Engineer: The target is an FAD-binding FR-type domain-containing protein, and the binder is a nanobody aimed at a patch of its strands and loops.

Target sequence: MSSVSHVSEPMTASPFHQATLARREMLTPGMVRLTFSGEGLANFRSTGIPDEYIRLFFPDPESGQLVLPTIDADGRWTFPEERHRVRYSTYTVRSFDAVNRELDIDLVVHEGGQASDWAMAAPIGEHIVINNPRGLYVPPADLRWQLLIADATGLPAVARILEQTPAGIFSDIFVELADEAHVQALPDHPGARVTWLTGSGNGITESKIGSLLANAPRAQDGGYLWVAGEKSAVRELREQAKSLPCFVDGRQKLVAYWSHSPTV

Starting nanobody, numbered sequentially: QVQLVEYGGGSVQAGGYLRLSCVASGSNFIILSMGWYRQAPGKERELVASITSSGRTNYADSVKGRFTISRDNAKNTVYLQMNSLKPEDTAVYYCAAQLIRNLGTIYWGQGTQVTVSS

Computed backbone of the complex, before any changes:
């Protein structure tokens, strides 16, 4: 082996970053924005993909120690023997400003979640470990219109998609929220049509987004379907999308962001 | 894309002042934030001040109370008022911009020299 090629500095950026909580802002009663900053973000790099997400890693509740997986250069995770001790939650990168070195995460507020409880209670200046982002929104080059379907967990990604969408692209947007008080302003876009579905998908009234494609647009070319929400609703939409020619072969991305507990 | 051009650099005696400006030009861009970085010979480039589209500012500790950043929304221009200048402020000052469609990528100007003599 040539000593030069093997002694060359490989990509040394850690797959983990220590982020420092700089600000907290309630956007609505149902959503909080956390802004992270600090020297620990010096090597954090956005993918530029608008639905990109990171994981926030929390201490193991049993031991109180932070337990991390190994993440290789290809992004593959290897867990320690006691994998349940790796505690994390996944969130959309709402914004990353490289000039200010500030990272925004918008989190749905709910009871009983380690991440939600941390987001509401952590003191300013507290540290948390995050990983590198990955995004899934990849519309085709001939995009003319898009159908975005989300609940509150997908709303941050919808907002980022709008910010990056060229003015000539039409966006038909459906967002389901537990309460009408959780409606928030989205980025202005001349081709956006936003429909808020409030008062459902809240554990009391059944979600209404699973049936939205029953009356899907009849547009033929240039379309893209993007869906983020609860596992069962996403599964229903995926089944409906199978019968729609406008959303085949690279014209869709449907991802479950969370799931209901199986029983209570 | 976008071009950033700095103005207002020069030489001044310690205790003096300078005002830098940076104009962003191009087509079809929206700026999330702008700022100033500086690089002294043999040193790494460091943030001096930044300002977001909403007007929130950030300053390096070494310049707080002496430097003021501001922006003109209509002209895509950011200003750095540098008062009470010290010899250690001597550096090339670079304009920086964060665009909303290219999050995580910093667009840089060519730089303007600021020299503070004792």
């Amino acid at each position: 082996m040539s000593s030069v090629s093997h002694v060359s500095e490989p990509m040394t950026a850690s797959p983990f970053h220590q982020a420092t909580l700089a600000r907290r802002e309630m956007l609505t009663p149902g959503m909080v924005r956390l802004t992270f900053s600090g020297e620990g973000l010096a090597n954090f790099r956005s993918t530029g993909i608008p639905d990109e997400y990171i994981r926030l890693f929390f201490p193991d509740p049993e031991s109180g120690q932070l337990v991390l997986p190994t993440i290789d250069a290809d992004g593959r995770w290897t867990f320690p023997e006691e994998r349940h001790r790796v505690r994390y939650s996944t969130y959309t990168v709402r914004s990353f400003d490289a000039v200010n070195r500030e990272l925004d995460i918008d989190l749905v507020v709910h009871e009983g979640g380690q991440a939600s409880d941390w987001a509401m209670a952590a003191p300013i200046g507290e540290h948390i470990v995050i990983n590198n982002p990955r995004g899934l929104y990849v519309p085709p080059a001939d995009l003319r219109w898009q159908l975005l379907i989300a609940d509150a967990t997908g709303l941050p990604a919808v907002a980022r998609i709008l910010e990056q969408t060229p003015a000539g692209i039409f966006s038909d947007i459906f967002v389901e929220l537990a309460d009408e008080a959780h409606v928030q302003a989205l980025p202005d876009h001349p081709g956006a049509r936003v429909t808020w579905l409030t008062g459902s998908g809240n554990g009391i009234t059944e979600s209404k987004i699973g049936s939205l494609l029953a009356n899907a647009p009849r547009a033929q070319d240039g379309g893209y379907l993007w869906v983020a929400g609860e596992k069962s609703a996403v599964r229903e939409l995926r089944e409906q999308a199978k019968s729609l020619p406008c959303f085949v072969d690279g014209r869709q991305k449907l991802v479950a962001y969370w799931s209901h507990s199986p029983t209570v | 894309q976008v071009q950033l051009v700095e103005y207002g650099g020069g030489s001044v005696q310690a205790g003096g002042y300078l005002r830098l400006s940076c104009v962003a030009s191009g087509s079809n861009f929206i700026i999330l934030s702008m700022g100033w970085y500086r690089q002294a010979p043999g040193k790494e480039r460091e943030l001096v001040a930044s300002i977001t589209s909403s007007g929130r500012t950030n300053y390096a500790d070494s310049v707080k109370g002496r430097f003021t950043i501001s922006r003109d929304n209509a002209k895509n221009t950011v200003y750095l008022q540098m008062n009470s200048l010290k010899p250690e402020d001597t550096a090339v000052y670079y304009c920086a911009a964060q665009l909303i469609r290219n999050l995580g990528t910093i667009y840089w100007g060519q730089g303007t020299q600021v020299t503070v003599s004792s």

Analyst: The site centers on target residues S95 to E102, where nonpolar A98 and V99 lie between acidic D97 and E102. All structures and outcomes here are computed predictions, so real binding may differ.

Engineer: In the binder's CDR3, R101 grazes target E163 to A167, and L103 rests against target S95 and R160. Good or bad for binding: R101S with L103W?

Analyst: Bad, by a large predicted margin. The variant has no reliable placement on the target. Tryptophan may be too bulky, but either mutation could be responsible.

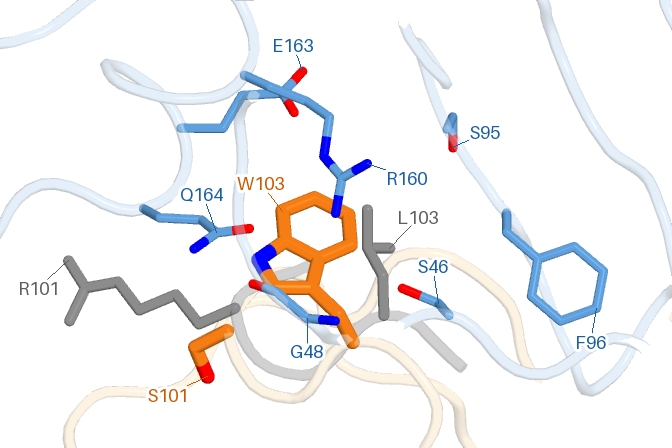
Binder L103W and R101S are overlaid on the earlier pose near target S95, R160 and E163, with old side chains gray, new ones orange and target residues blue. Dashes in these pictures mark polar contacts in a single prediction; the text counts only contacts that most of the models share.

Engineer: CDR1's L32 touches target D97. In CDR2, R56 lies against target R23 and forms a salt bridge with target E102, while N58 brushes target N100. How would L32R, R56L and N58R change the interaction?

Analyst: They are predicted to weaken it greatly. No dependable pose emerges. Leucine cannot keep the salt bridge, which may contribute.

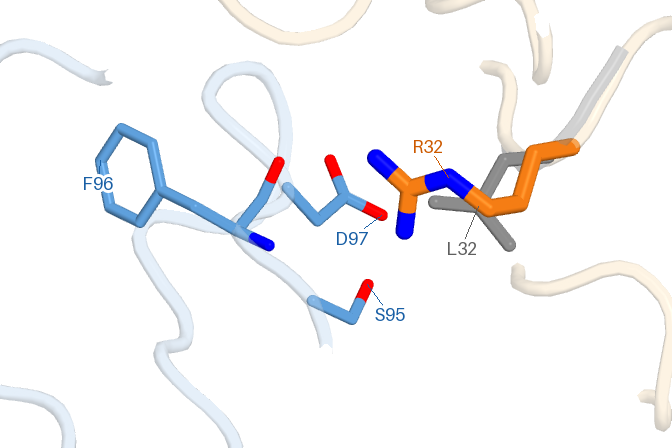
Binder L32R is overlaid on the earlier pose near target D97.

Engineer: Binder N58 only skims target N100, and CDR3's I100 leans on target E163. True or false: N58K with I100A would favor binding.

Analyst: True, in the prediction, and this variant becomes the reference. Binder K58 lies against target N100 and E102, hydrogen-bonding to the former's backbone and forming a salt bridge with the latter. Binder A100 has no steady contact, and binder L32 loosens from target D97. The new charge pair plausibly helps, though neither mutation is isolated.

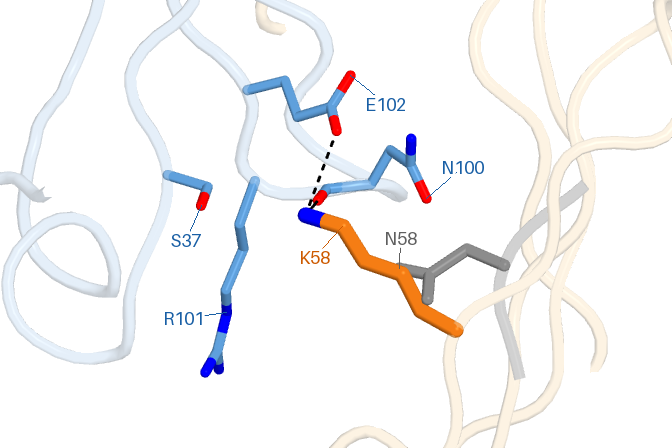
Binder N58K is shown with target N100 and E102.

Engineer: In CDR3, Q98 contacts target D97 and V99 and hydrogen-bonds to target A98's backbone. Binder R101 grazes target E163 and Q164, and binder G104 shares a backbone hydrogen bond with target F96. Would Q98N, R101S and G104V make a stronger or weaker candidate?

Analyst: Much weaker, the prediction suggests, with no trustworthy pose. The shorter asparagine might miss glutamine's contacts, and valine restricts a backbone that glycine leaves flexible.

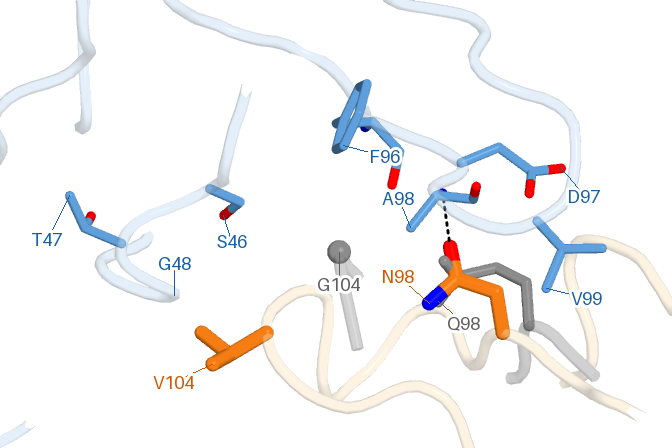
Binder Q98N and G104V are shown with target S46 and F96 to V99.

Engineer: CDR1's M34 lightly touches target V99, and CDR3's I106 covers target A98 and V99. Does M34R with I106N reduce binding?

Analyst: Yes, predicted binding falls sharply, and the placement is uncertain. Asparagine may cover that nonpolar patch poorly, while arginine could disturb a position that usually faces the nanobody's core.

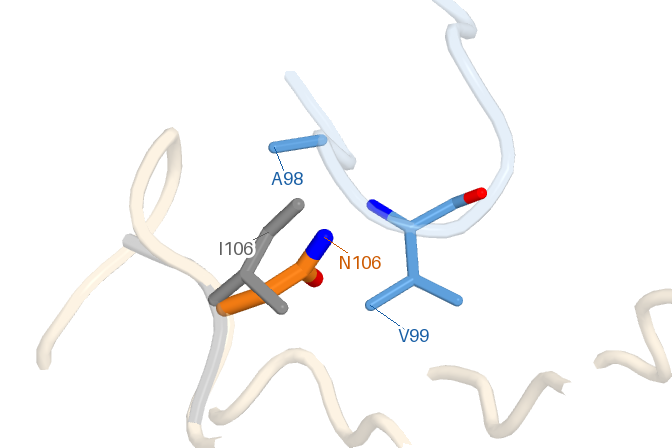
Binder I106N is overlaid on the earlier pose near target A98 and V99.

Engineer: Binder Q98 and G104 engage target F96 to V99, while CDR3's T105 has no lasting contact. Good or bad: Q98N, G104V and T105E?

Analyst: Bad, with a large predicted loss and no settled pose. Glutamate adds negative charge to a loop facing an acidic site, but its effect cannot be separated from the others.

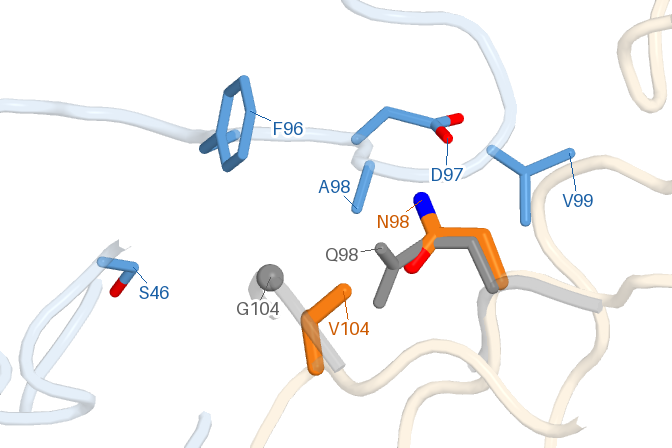
Binder G104V and Q98N are overlaid on the earlier pose near target F96 to V99.

Engineer: CDR2's S54 also lacks a steady partner. How would S54T change the interaction, alongside Q98N and G104V at those same CDR3 contacts?

Analyst: The three are expected to weaken it greatly. The pose is unreliable, so contacts cannot explain the loss.

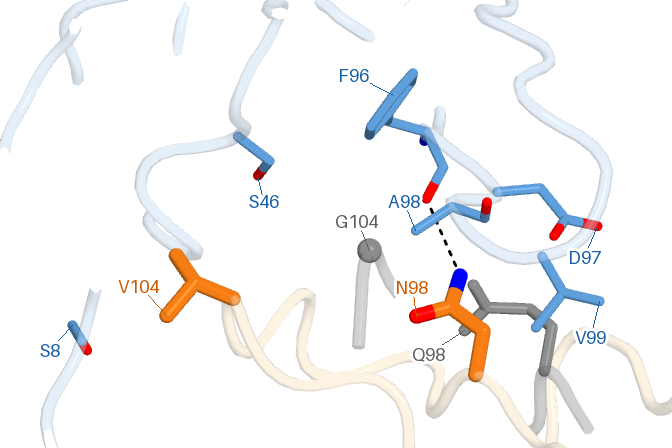
Binder Q98N and G104V are shown with target S46, D97 and V99.

Engineer: CDR2's S50 hydrogen-bonds to target N100, and binder R101 skims target E163 and Q164. True or false: S50N with R101N would favor binding over the reference.

Analyst: False; it is predicted to strongly disfavor binding. No convincing complex forms. Serine's short reach may suit that hydrogen bond better than asparagine's.

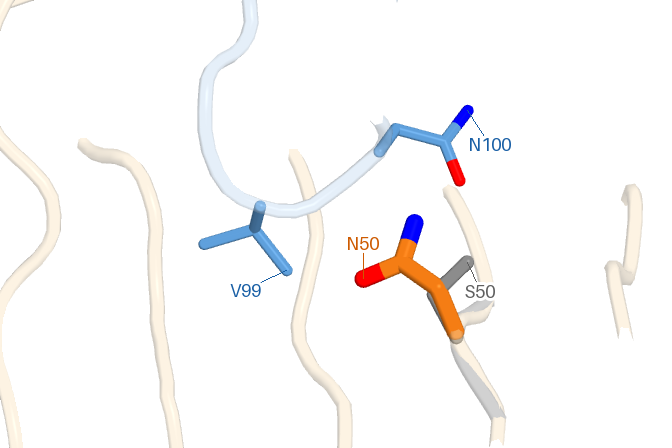
Binder S50N is overlaid on the earlier pose near target V99 and N100.

Engineer: Binder S50, R56 and G104 bond with target N100, E102 and F96, respectively. Would S50D, R56L and G104I make a stronger or weaker candidate?

Analyst: Far weaker, as modelled, and without a clear placement. Adding an acid while removing a positive charge probably suits the area around target E102 poorly.

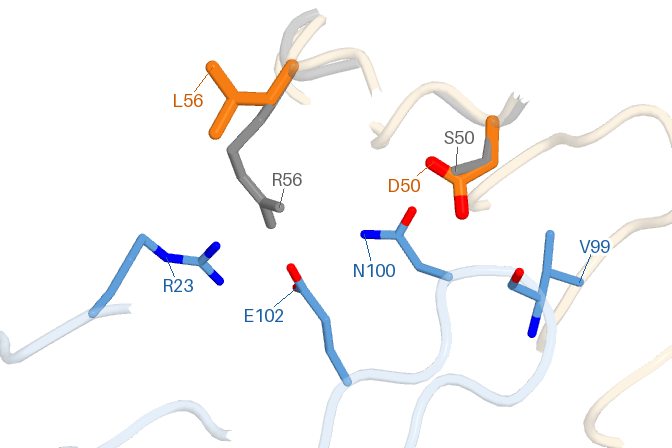
Binder R56L and S50D are overlaid on the earlier pose near target R23, N100 and E102.

Engineer: Take again binder S50, bonded to target N100, and binder R56, against target R23 and E102. Does S50Y with R56K reduce binding?

Analyst: Yes, the predicted reduction is large, and no firm pose remains. Lysine keeps the charge, so tyrosine's bulk is a suspect, although arginine's shape could matter too.

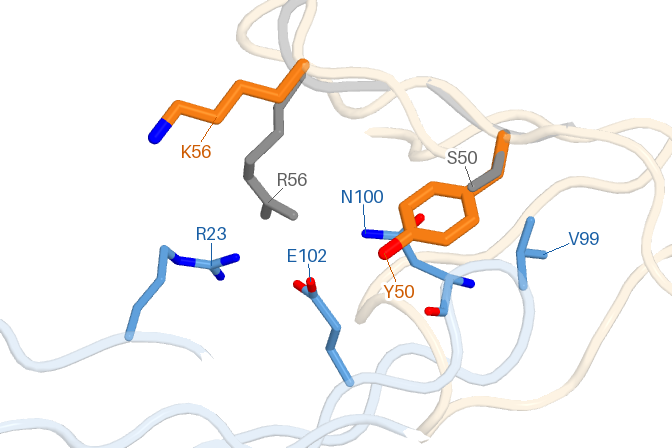
Binder R56K and S50Y are overlaid on the earlier pose near target R23, N100 and E102.

Engineer: CDR1's S33 hydrogen-bonds to target D97, and CDR3's A97 just reaches target V99. Good or bad: S33R with A97I?

Analyst: Very bad in the prediction, with the pose unresolved. Arginine could in principle pair with aspartate, but both replacements are larger and may crowd the interface.

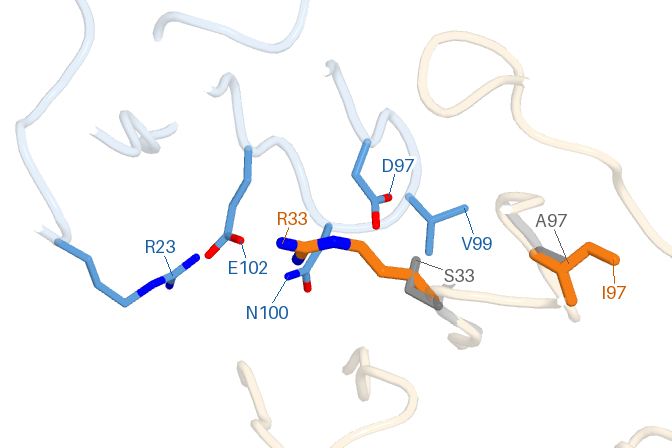
Binder S33R and A97I are overlaid on the earlier pose near target D97 and V99.

Engineer: CDR2's T52 brushes target N100, and binder G104 bonds to target F96's backbone. How would T52H with G104W change the interaction?

Analyst: It would be expected to weaken it severely. No credible placement appears, perhaps because one or both rings lack room.

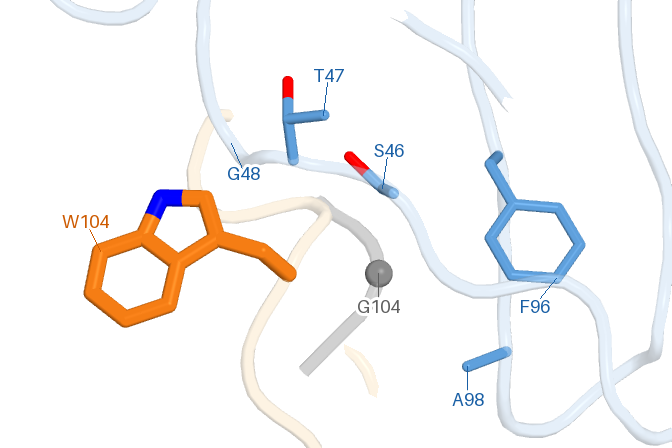
Binder G104W is overlaid on the earlier pose near target S46 and F96.

Engineer: Binder L32 grazes target D97, binder Q98 contacts target D97 to V99, and binder G104 bonds to target F96. True or false: L32N, Q98N and G104V would favor binding.

Analyst: True, with a large predicted gain, making this the reference. The pose shifts. Binder N32 and N98 both hydrogen-bond to target D97, binder N98 and S33 touch target V99, and binder V104 meets target S46. Binder L47 and S50 settle against target R101 and N100, respectively. Binder K58 loses its salt bridge, and binder L103 leaves target S95.

Q98N and G104V fare badly with three other partners, which suggests that L32N enables this arrangement, perhaps by offering the aspartate a hydrogen bond that leucine cannot. Its effect alone is unknown.

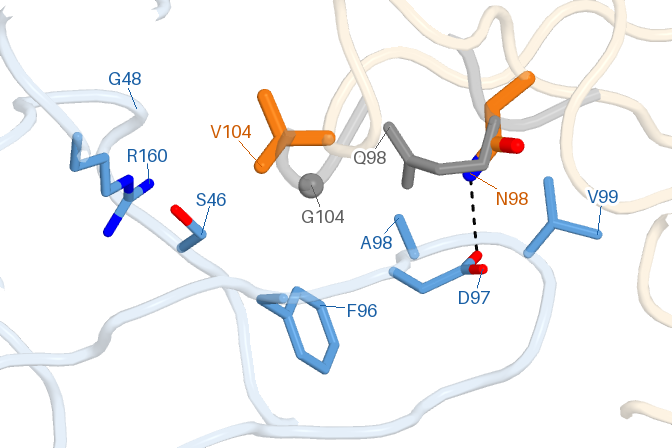
Binder Q98N and G104V are shown with target S46, D97 and V99.

Engineer: Binder S50 and K58 hydrogen-bond to target N100. Binder L103 now rests on target D97 and shares a backbone hydrogen bond with target A98. Would S50R, K58R and L103G make a stronger or weaker candidate?

Analyst: Much weaker, by prediction, with no assured pose. Arginine may overfill serine's space, while glycine removes leucine's contact surface and may loosen the loop.

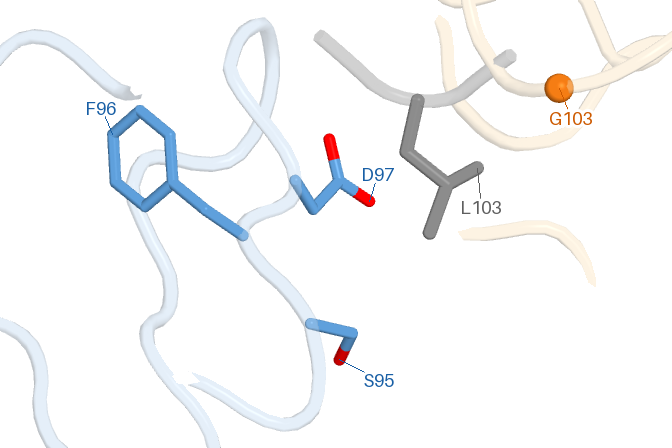
Binder L103G is overlaid on the earlier pose near target S95 to D97.

Engineer: Which design comes out best overall?

Analyst: The one carrying L32N, N58K, Q98N, I100A and G104V. It is predicted to be far better than the start, with a confidently modelled interface.

Final sequence: QVQLVEYGGGSVQAGGYLRLSCVASGSNFIINSMGWYRQAPGKERELVASITSSGRTKYADSVKGRFTISRDNAKNTVYLQMNSLKPEDTAVYYCAANLARNLVTIYWGQGTQVTVSS

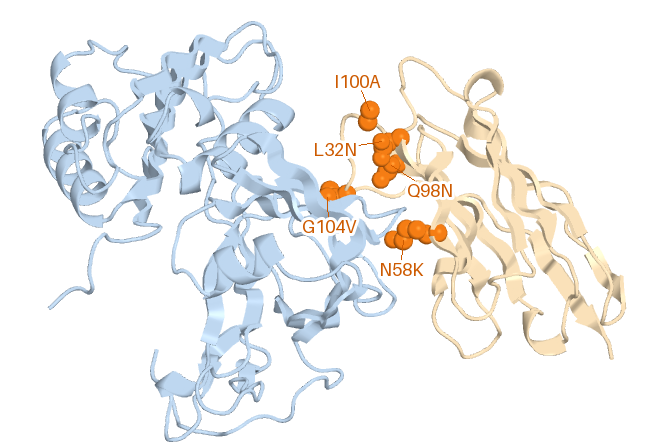
The final complex shows the target in pale blue and the binder in pale orange, with side chains that differ from the start as orange spheres.

Engineer: What does this target want from a binder?

Analyst: The predictions favor compact hydrogen-bond donors around target D97, supplied by binder N32, S33 and N98. They favor nonpolar cover for the target's A98 and V99 patch from binder A96 and I106, with framework Y37 bonding to its backbone. Binder S50 and K58 hold target N100, positive binder R56 pairs with target E102, and binder L47, L103 and V104 add nonpolar contact.

They disfavor variants that enlarge binder S33 or S50, make I106 polar, or replace R56 or L103, though each lesson comes from combined mutations. Binder N98 and V104 are favored only alongside N32, so those three are best kept together.